# Nanobody variants against UPF0102 protein AKG39_11105

Target, UPF0102 protein AKG39_11105: MKTQNYQKGQQGEELAVTFLTNANYRVLDRNYKRSTGEIDIVIQKEETIVFVEVKYRKNLKYGFPREAVNLSKQKRIGKTALWYLKEKKLFDVSVRFDVLEIYFEDDGKRVINHYENAFMLR

Starting nanobody, numbered sequentially along its chain: ELQLVESGGGLVQAGGSLTVSCAASGFIFSDSIMGWSRQAPGKERELVAYIFTDGSTVFEDTVKGRFTISRDNAKNTLYLQMNSLKPEDTAMYYCARFEFGGGGKTYWGQGTQVTVSG

Structure prediction before any mutation:
């Protein structure tokens, strides 16, 4: 059996961390999990805490729009982010939700698209 | 101008109940996640409860089952009903408006003091 989806997820996350570190974000946490949901990566730049959803795609023809994270998923991420802020005692911080999309083109070239402020919780 | 004004704090005996409220203005209340934090003397601030725009809630474990958070969107008012109060609940209680996304900051009110005597 050759399906190794967990390895592709790990490789995608490692690519995301490297990309974000090179963009001068400080990585605070990875794979933060609560009963409310999961957050793939938590990063910081200045006073802004950014919660990042990493999407690894097999289809190379089109990028996903930032709104591809459905409302149910957005709400779960939001509740989990609130738990994170409470647990880490992060008060008076700015909060942002980003999507990082990773895929390979036909020639094997890796593409990483960073969608800042991909959604806002209400 | 964004304003959050807490009221309703006071002295209450252990086991008693108290409701604090927060009058909000300067933003679209019905579109905002609202919540409460508290800070006891000599301690770090801790998050107490949040309420989302759809009415769903999240509570700190130590108050779950004793506290209720609610909102009245017609009056732009947030409430925290505190039951079965303990001396450990003594703190300054702060109303919060959370802006999640867009790089915005959490805004806090000036607070209202709750003192629980044994």

All structures and changes in binding described here were computed, and none was checked by experiment.

## CDR1, CDR2 and the CDR3 glycines

The first variant combined D31N and F52N, and predicted affinity fell relative to the starting design. Binder D31 had formed a salt bridge with target R122, while binder F52 had rested against target K79 and L82. The variant could not be placed reliably on the target, so the cost may have come from losing the charge, the hydrophobic ring or both.

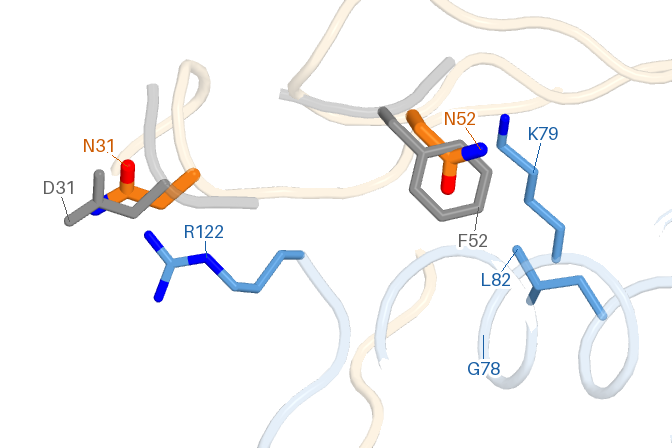
D31N and F52N are shown near target K79, L82 and R122, with old side chains in gray, new ones in orange and target residues in blue. The close-ups each come from a single predicted structure, whose polar contacts are dashed; the text counts only contacts that most of the models share.

With G102A alone, computed binding went down, and the starting design remained the incumbent. The glycine's backbone had made a hydrogen bond to target N117. No dependable complex emerged, but alanine allows fewer backbone conformations and may have disturbed this stretch of CDR3.

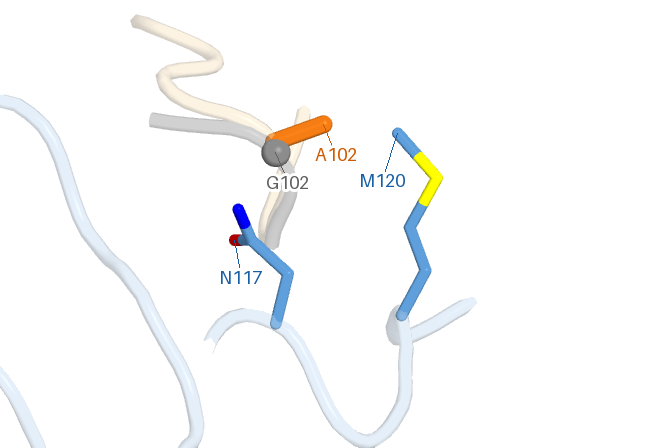
G102A is shown beside target N117 and M120.

F52L raised predicted affinity sharply and became the incumbent. Where phenylalanine had touched K79 and L82 on the target's helix, leucine lay against the target's terminal L121 and R122. Binder D31 gained a backbone hydrogen bond to R122, although binder E44 lost its salt bridge with target K89 and binder E60 its packing against target K86. A smaller side chain that was still hydrophobic plausibly let the loops settle more comfortably.

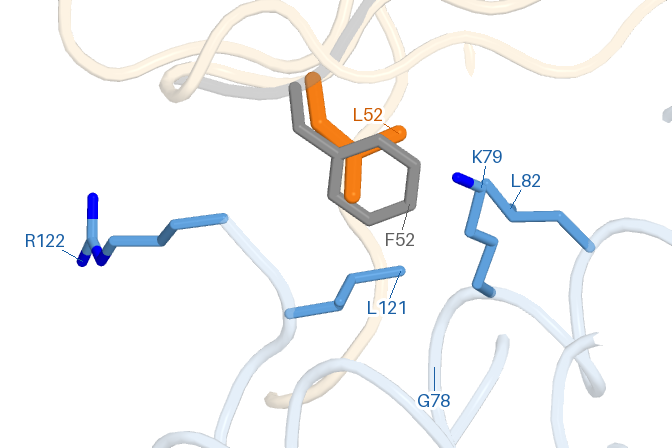
F52L is shown with target K79, L82, L121 and R122.

## The target helix and the neighboring hydrophobic patch

Y50I, V58N and T106Y together sent computed binding far down. In the incumbent, binder Y50 and V58 had covered target L82 and W83, respectively, and binder T106 had only grazed target F91 and D92. The variant had no trustworthy placement. Putting a polar amide beside W83 was one possible cost, but the three effects could not be separated.

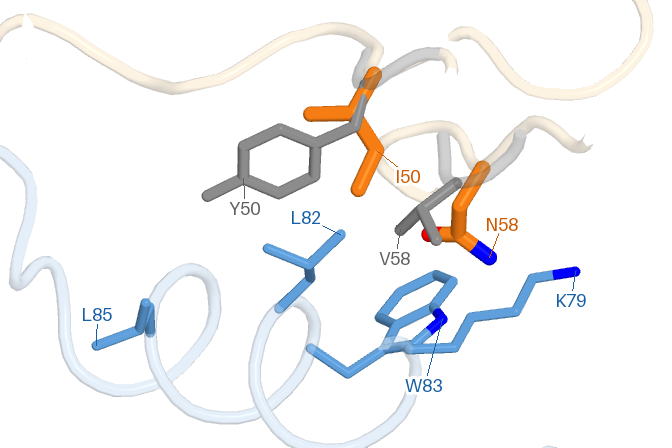
V58N and Y50I are overlaid on the earlier design's pose, near target K79, L82, W83 and L85.

Predicted affinity rose with Y50I, V58I and F100Y, and all three were carried forward. Binder I50 still touched target L82, while I58 reached beyond target W83 to L82 and K86. Binder Y100 kept the phenylalanine's contacts with target L82, L85, V95 and L121, along with its backbone hydrogen bond to L121. It gave up target F97 but added a hydrogen bond to the backbone of target F91. Either the new hydroxyl or the broader coverage of the helix could have helped, though no substitution was isolated.

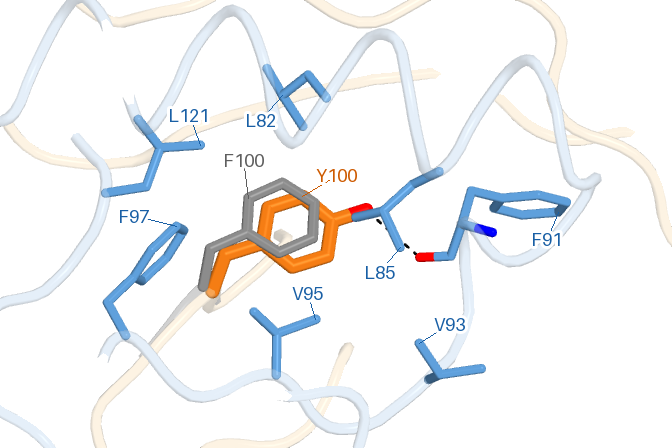
F100Y is shown among target L82, L85, F91, V95, F97 and L121.

Pairing I58Y with G104Q lowered computed binding. Tyrosine retained target L82 but lost the isoleucine's contacts with W83 and K86, suggesting that the ring fitted the helix less well. Glutamine merely brushed target V93, S94 and V95. New salt bridges from binder D54 to target K75 and from binder K105 to target E47 were not enough to displace the incumbent.

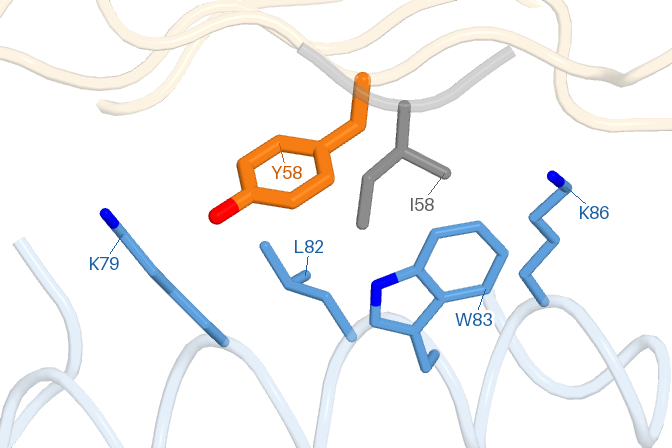
I58Y is shown against target K79, L82, W83 and K86.

The next variant carried I33L and I50Y; computed binding went up, making it the incumbent. Binder L33 kept the contacts with target L121 and R122 and also reached L82, spanning the target's tail and helix. The restored Y50 touched L82, as isoleucine had. In the binder framework, R45 gained contact with target F91 and L47 with target K86, while CDR3 lost the F98 contact with target F91 and the G102 bond to target N117. Leucine's different branching offered a plausible explanation, but tyrosine may have contributed too.

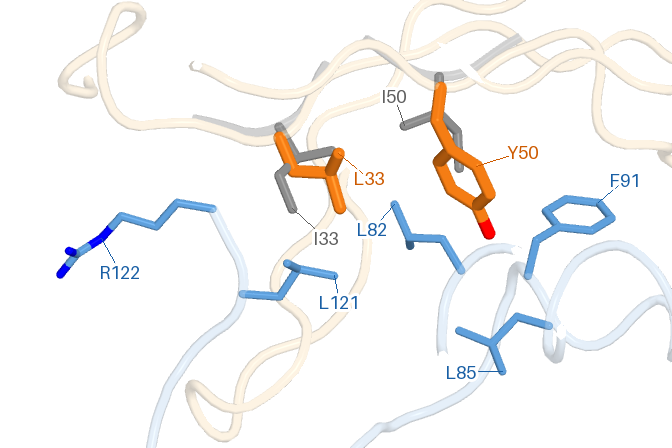
I33L and I50Y are shown with target L82, L85, F91, L121 and R122.

## CDR3 at the target strand, and the loops around L82

D31I, Y50F and G101P caused a large fall in predicted affinity. Binder D31 had been only marginally in contact with target R122, and Y50 had leaned on target L82. Binder G101 had shared a backbone hydrogen bond with target V95. Proline lacks an amide hydrogen and restricts the backbone, so it may have disrupted that pairing, but there was no reliable complex in which to check.

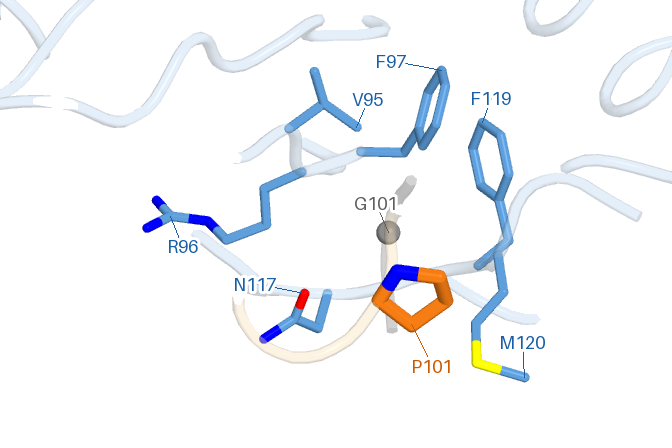
G101P is shown near target V95, R96, F97 and M120.

Computed binding also dropped steeply with Y50W, D54F and Y100I. Tryptophan kept target L82 and added F91, while phenylalanine traded a salt bridge with target K79 for packing against K75. Binder I100 held the backbone bond to target L121 and picked up F97, but lost L85 and the hydrogen bond to F91. The lost polar interactions may have outweighed the added nonpolar contact.

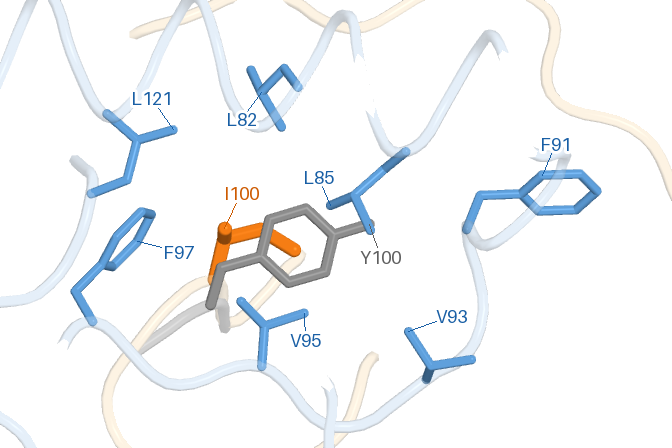
Y100I is shown among target L82, L85, F91, V95, F97 and L121.

When D31P, L33N and Y50D were combined, predicted affinity fell far below the incumbent's. Binder L33 and Y50 had both covered target L82, with L33 also meeting L121 and R122. The variant's position was uncertain, but an amide and a carboxylate would be costly to remove from water and set against leucines.

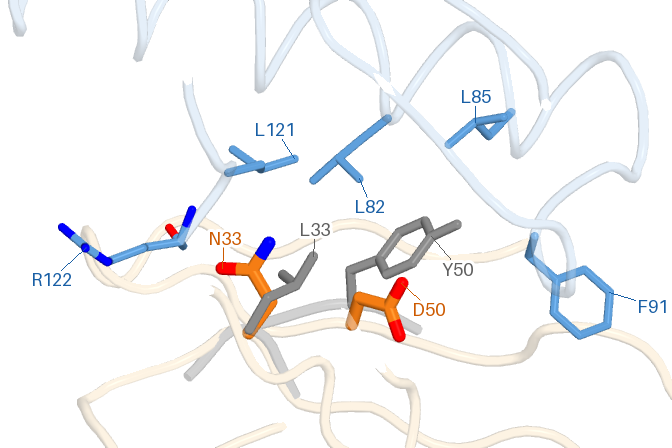
L33N and Y50D are superimposed on the earlier design's pose, beside target L82, L121 and R122.

I58V, Y100I and G102P brought computed binding down markedly. Binder positions 58 and 100 both let go of target L82, and I100 again lacked the L85 contact and the bond to F91. Proline pressed against target N117 and M120, which glycine had scarcely reached. Hydrogen bonds from binder T53 to target R122 and from binder W108 to target D92 also disappeared, suggesting that the disturbance spread beyond the substituted sites.

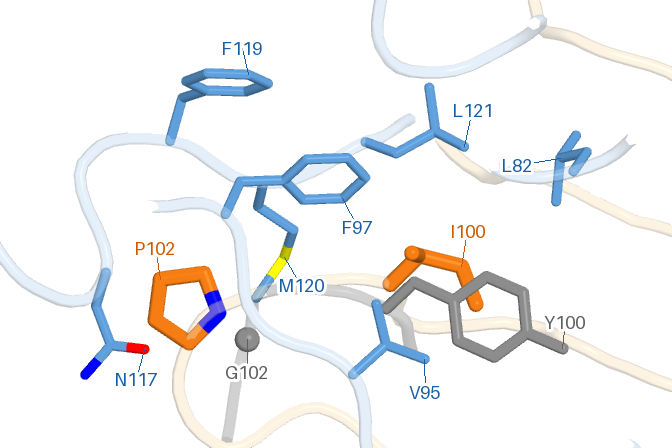
Y100I and G102P are shown with target L82, V95, F97, N117, M120 and L121.

A variant with L52N, F59R and T106A lost a great deal of predicted affinity. In this incumbent, binder L52 sat against target K79 and L82, whereas binder F59 and T106 made only glancing contacts. No credible pose was obtained. As in the first variant, asparagine at position 52 may have been too polar, although it was never tested alone.

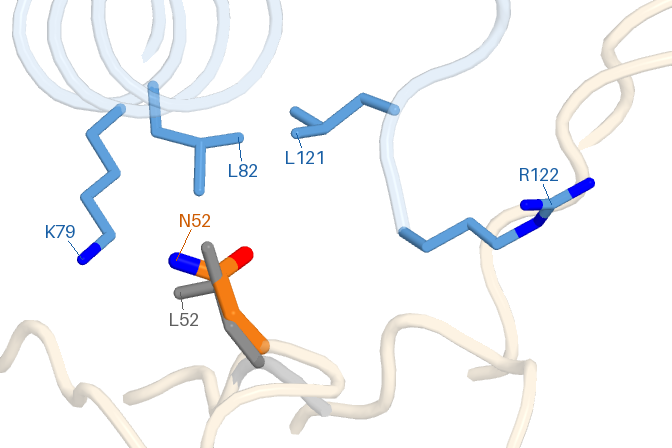
L52N is laid onto the earlier design's pose, near target K79, L82, L121 and R122.

With Y100N and T106Q, computed binding went down sharply. Binder Y100 had occupied the patch formed by target L82, L85, V95 and L121, while T106 had been peripheral. The new contacts could not be assigned with confidence, but replacing the ring with a short polar side chain seemed the likelier cause.

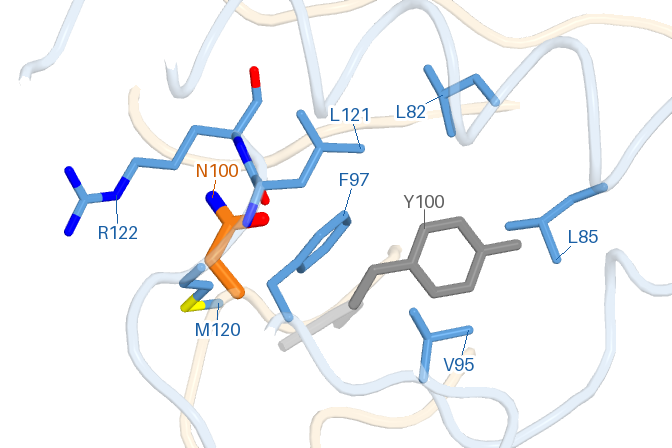
Y100N is overlaid on the earlier design's pose, among target L82, L85, V95, F97 and L121.

G101D by itself produced a large drop in predicted affinity. The glycine's backbone pairing with target V95 vanished, and aspartate instead touched target M120 and L121 and hydrogen-bonded to the L121 backbone. Binder L33, R45 and L52 lost contact with target L121, F91 and K79, respectively. The strand pairing apparently left little room for a charged side chain, and the contacts gained in the rearrangement did not compensate.

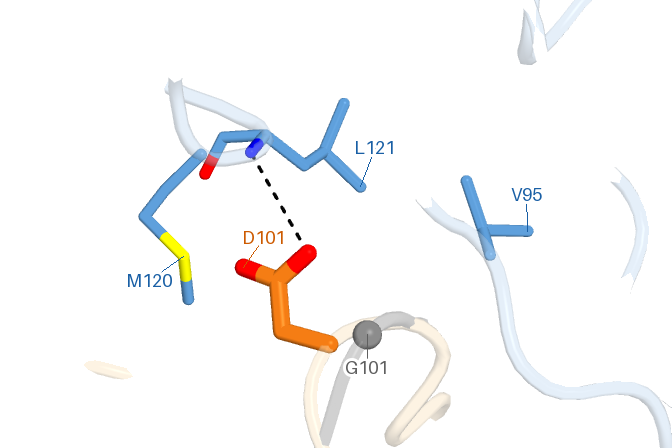
G101D is shown with target V95, M120 and L121, with the old binder laid onto the new pose.

## Between the target helix and its C-terminal tail

Y100S with G102P lowered computed binding. Serine touched target V95 and L121 and hydrogen-bonded to the L121 backbone, but no longer reached L82, L85 or F91. Proline met target N117, and binder W108 lost its hydrogen bond to target D92. Uncovering the helix probably hurt, though the contacts did not explain why the decline was milder than in the variants carrying I100.

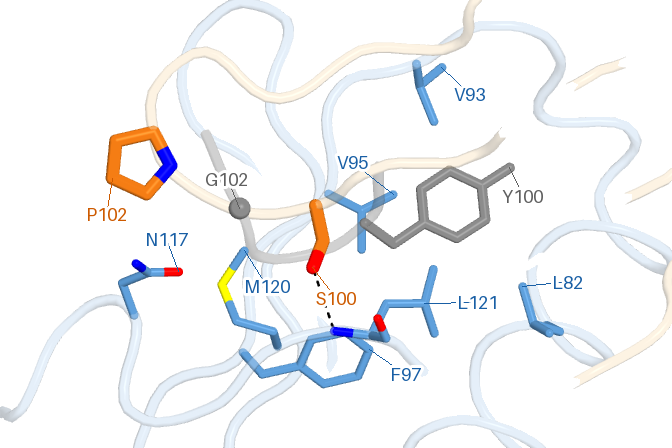
Y100S and G102P are shown near target L82, V95, N117 and L121.

Predicted affinity fell steeply with the single substitution L52W. Tryptophan kept target K79 and L82 and added G78 and L121, and binder G102 regained its bond to target N117. However, binder L33 lost L121, and binder W108 lost its hydrogen bond to target D92. Together with F52L, this suggested that a large ring at position 52 compromised the fit elsewhere, even when it touched more of the target.

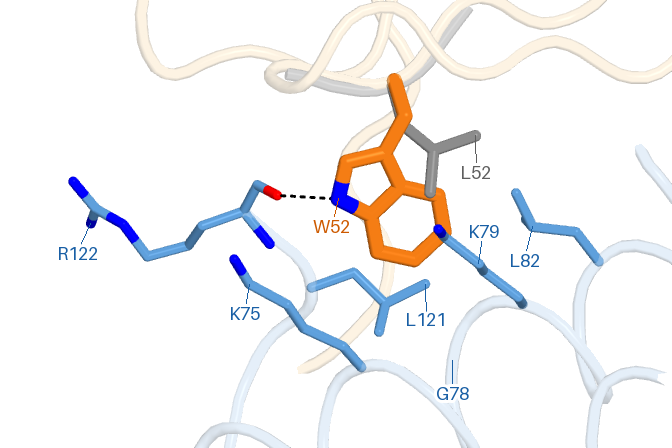
L52W is shown with target G78, K79, L82 and L121.

Y100V and G102P drove computed binding far down, leaving the incumbent in place. Valine contacted target V95, F97 and L121, but lost L82, L85 and the hydrogen bonds to F91 and L121. Proline lay against target R96 and N117, while binder L33 and T53 lost interactions with the target's tail. Valine was probably too short to span the patch, although its effect could not be separated from proline's.

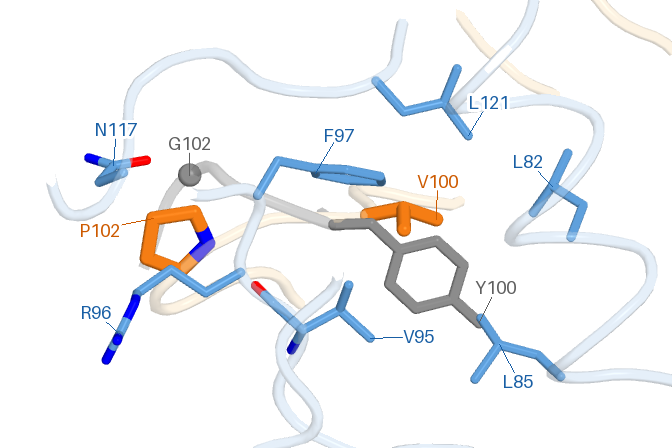
Y100V and G102P are shown with target L82, L85, V95, R96, N117 and L121.

## The interface as a whole

The best design was the incumbent established by I33L and I50Y, and its predicted affinity was far above the start's. It differed from the start by I33L, F52L, V58I and F100Y, with position 50 back at tyrosine. Its interface was modelled with confidence.

Final sequence: ELQLVESGGGLVQAGGSLTVSCAASGFIFSDSLMGWSRQAPGKERELVAYILTDGSTIFEDTVKGRFTISRDNAKNTLYLQMNSLKPEDTAMYYCARFEYGGGGKTYWGQGTQVTVSG

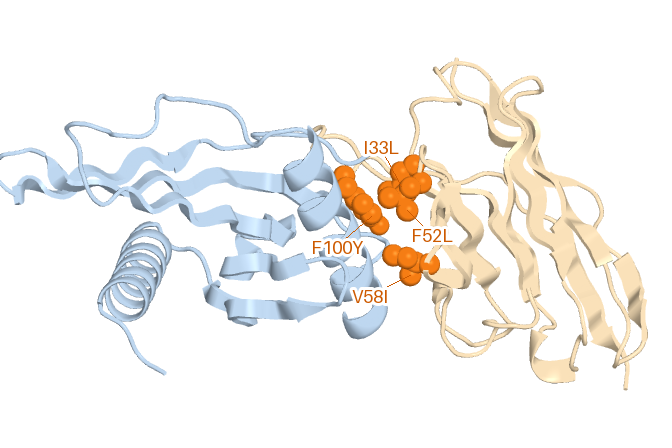
The final complex is shown with the target in pale blue, the binder in pale orange and the side chains that differ from the start as orange spheres.

The predictions favored a binder that covered the hydrophobic surface around target L82, L85, V95 and L121 while pairing with the adjacent backbone. In CDR3, that meant an aromatic residue at position 100, with tyrosine able to bond to target F91, and glycines at 101 and 102. Around the target's helix and tail, they favored medium aliphatic side chains: leucine at binder position 52 most clearly, and L33 and I58 as parts of combined changes. Binder Y50 added cover over target L82, and framework R45, L47 and W108 surrounded target F91. Polar support came from binder T53, D54, D61 and W108, which met target R122, K79, K86 and D92, respectively.

The predictions disfavored large rings at binder position 52 and the replacements tried for G101 and G102. On the weaker evidence of combined substitutions, they also disfavored smaller residues at 100 and asparagine or aspartate facing the hydrophobic side of the helix. Extra contacts at a single site were a poor guide to computed binding when they came at the expense of packing and hydrogen bonds elsewhere.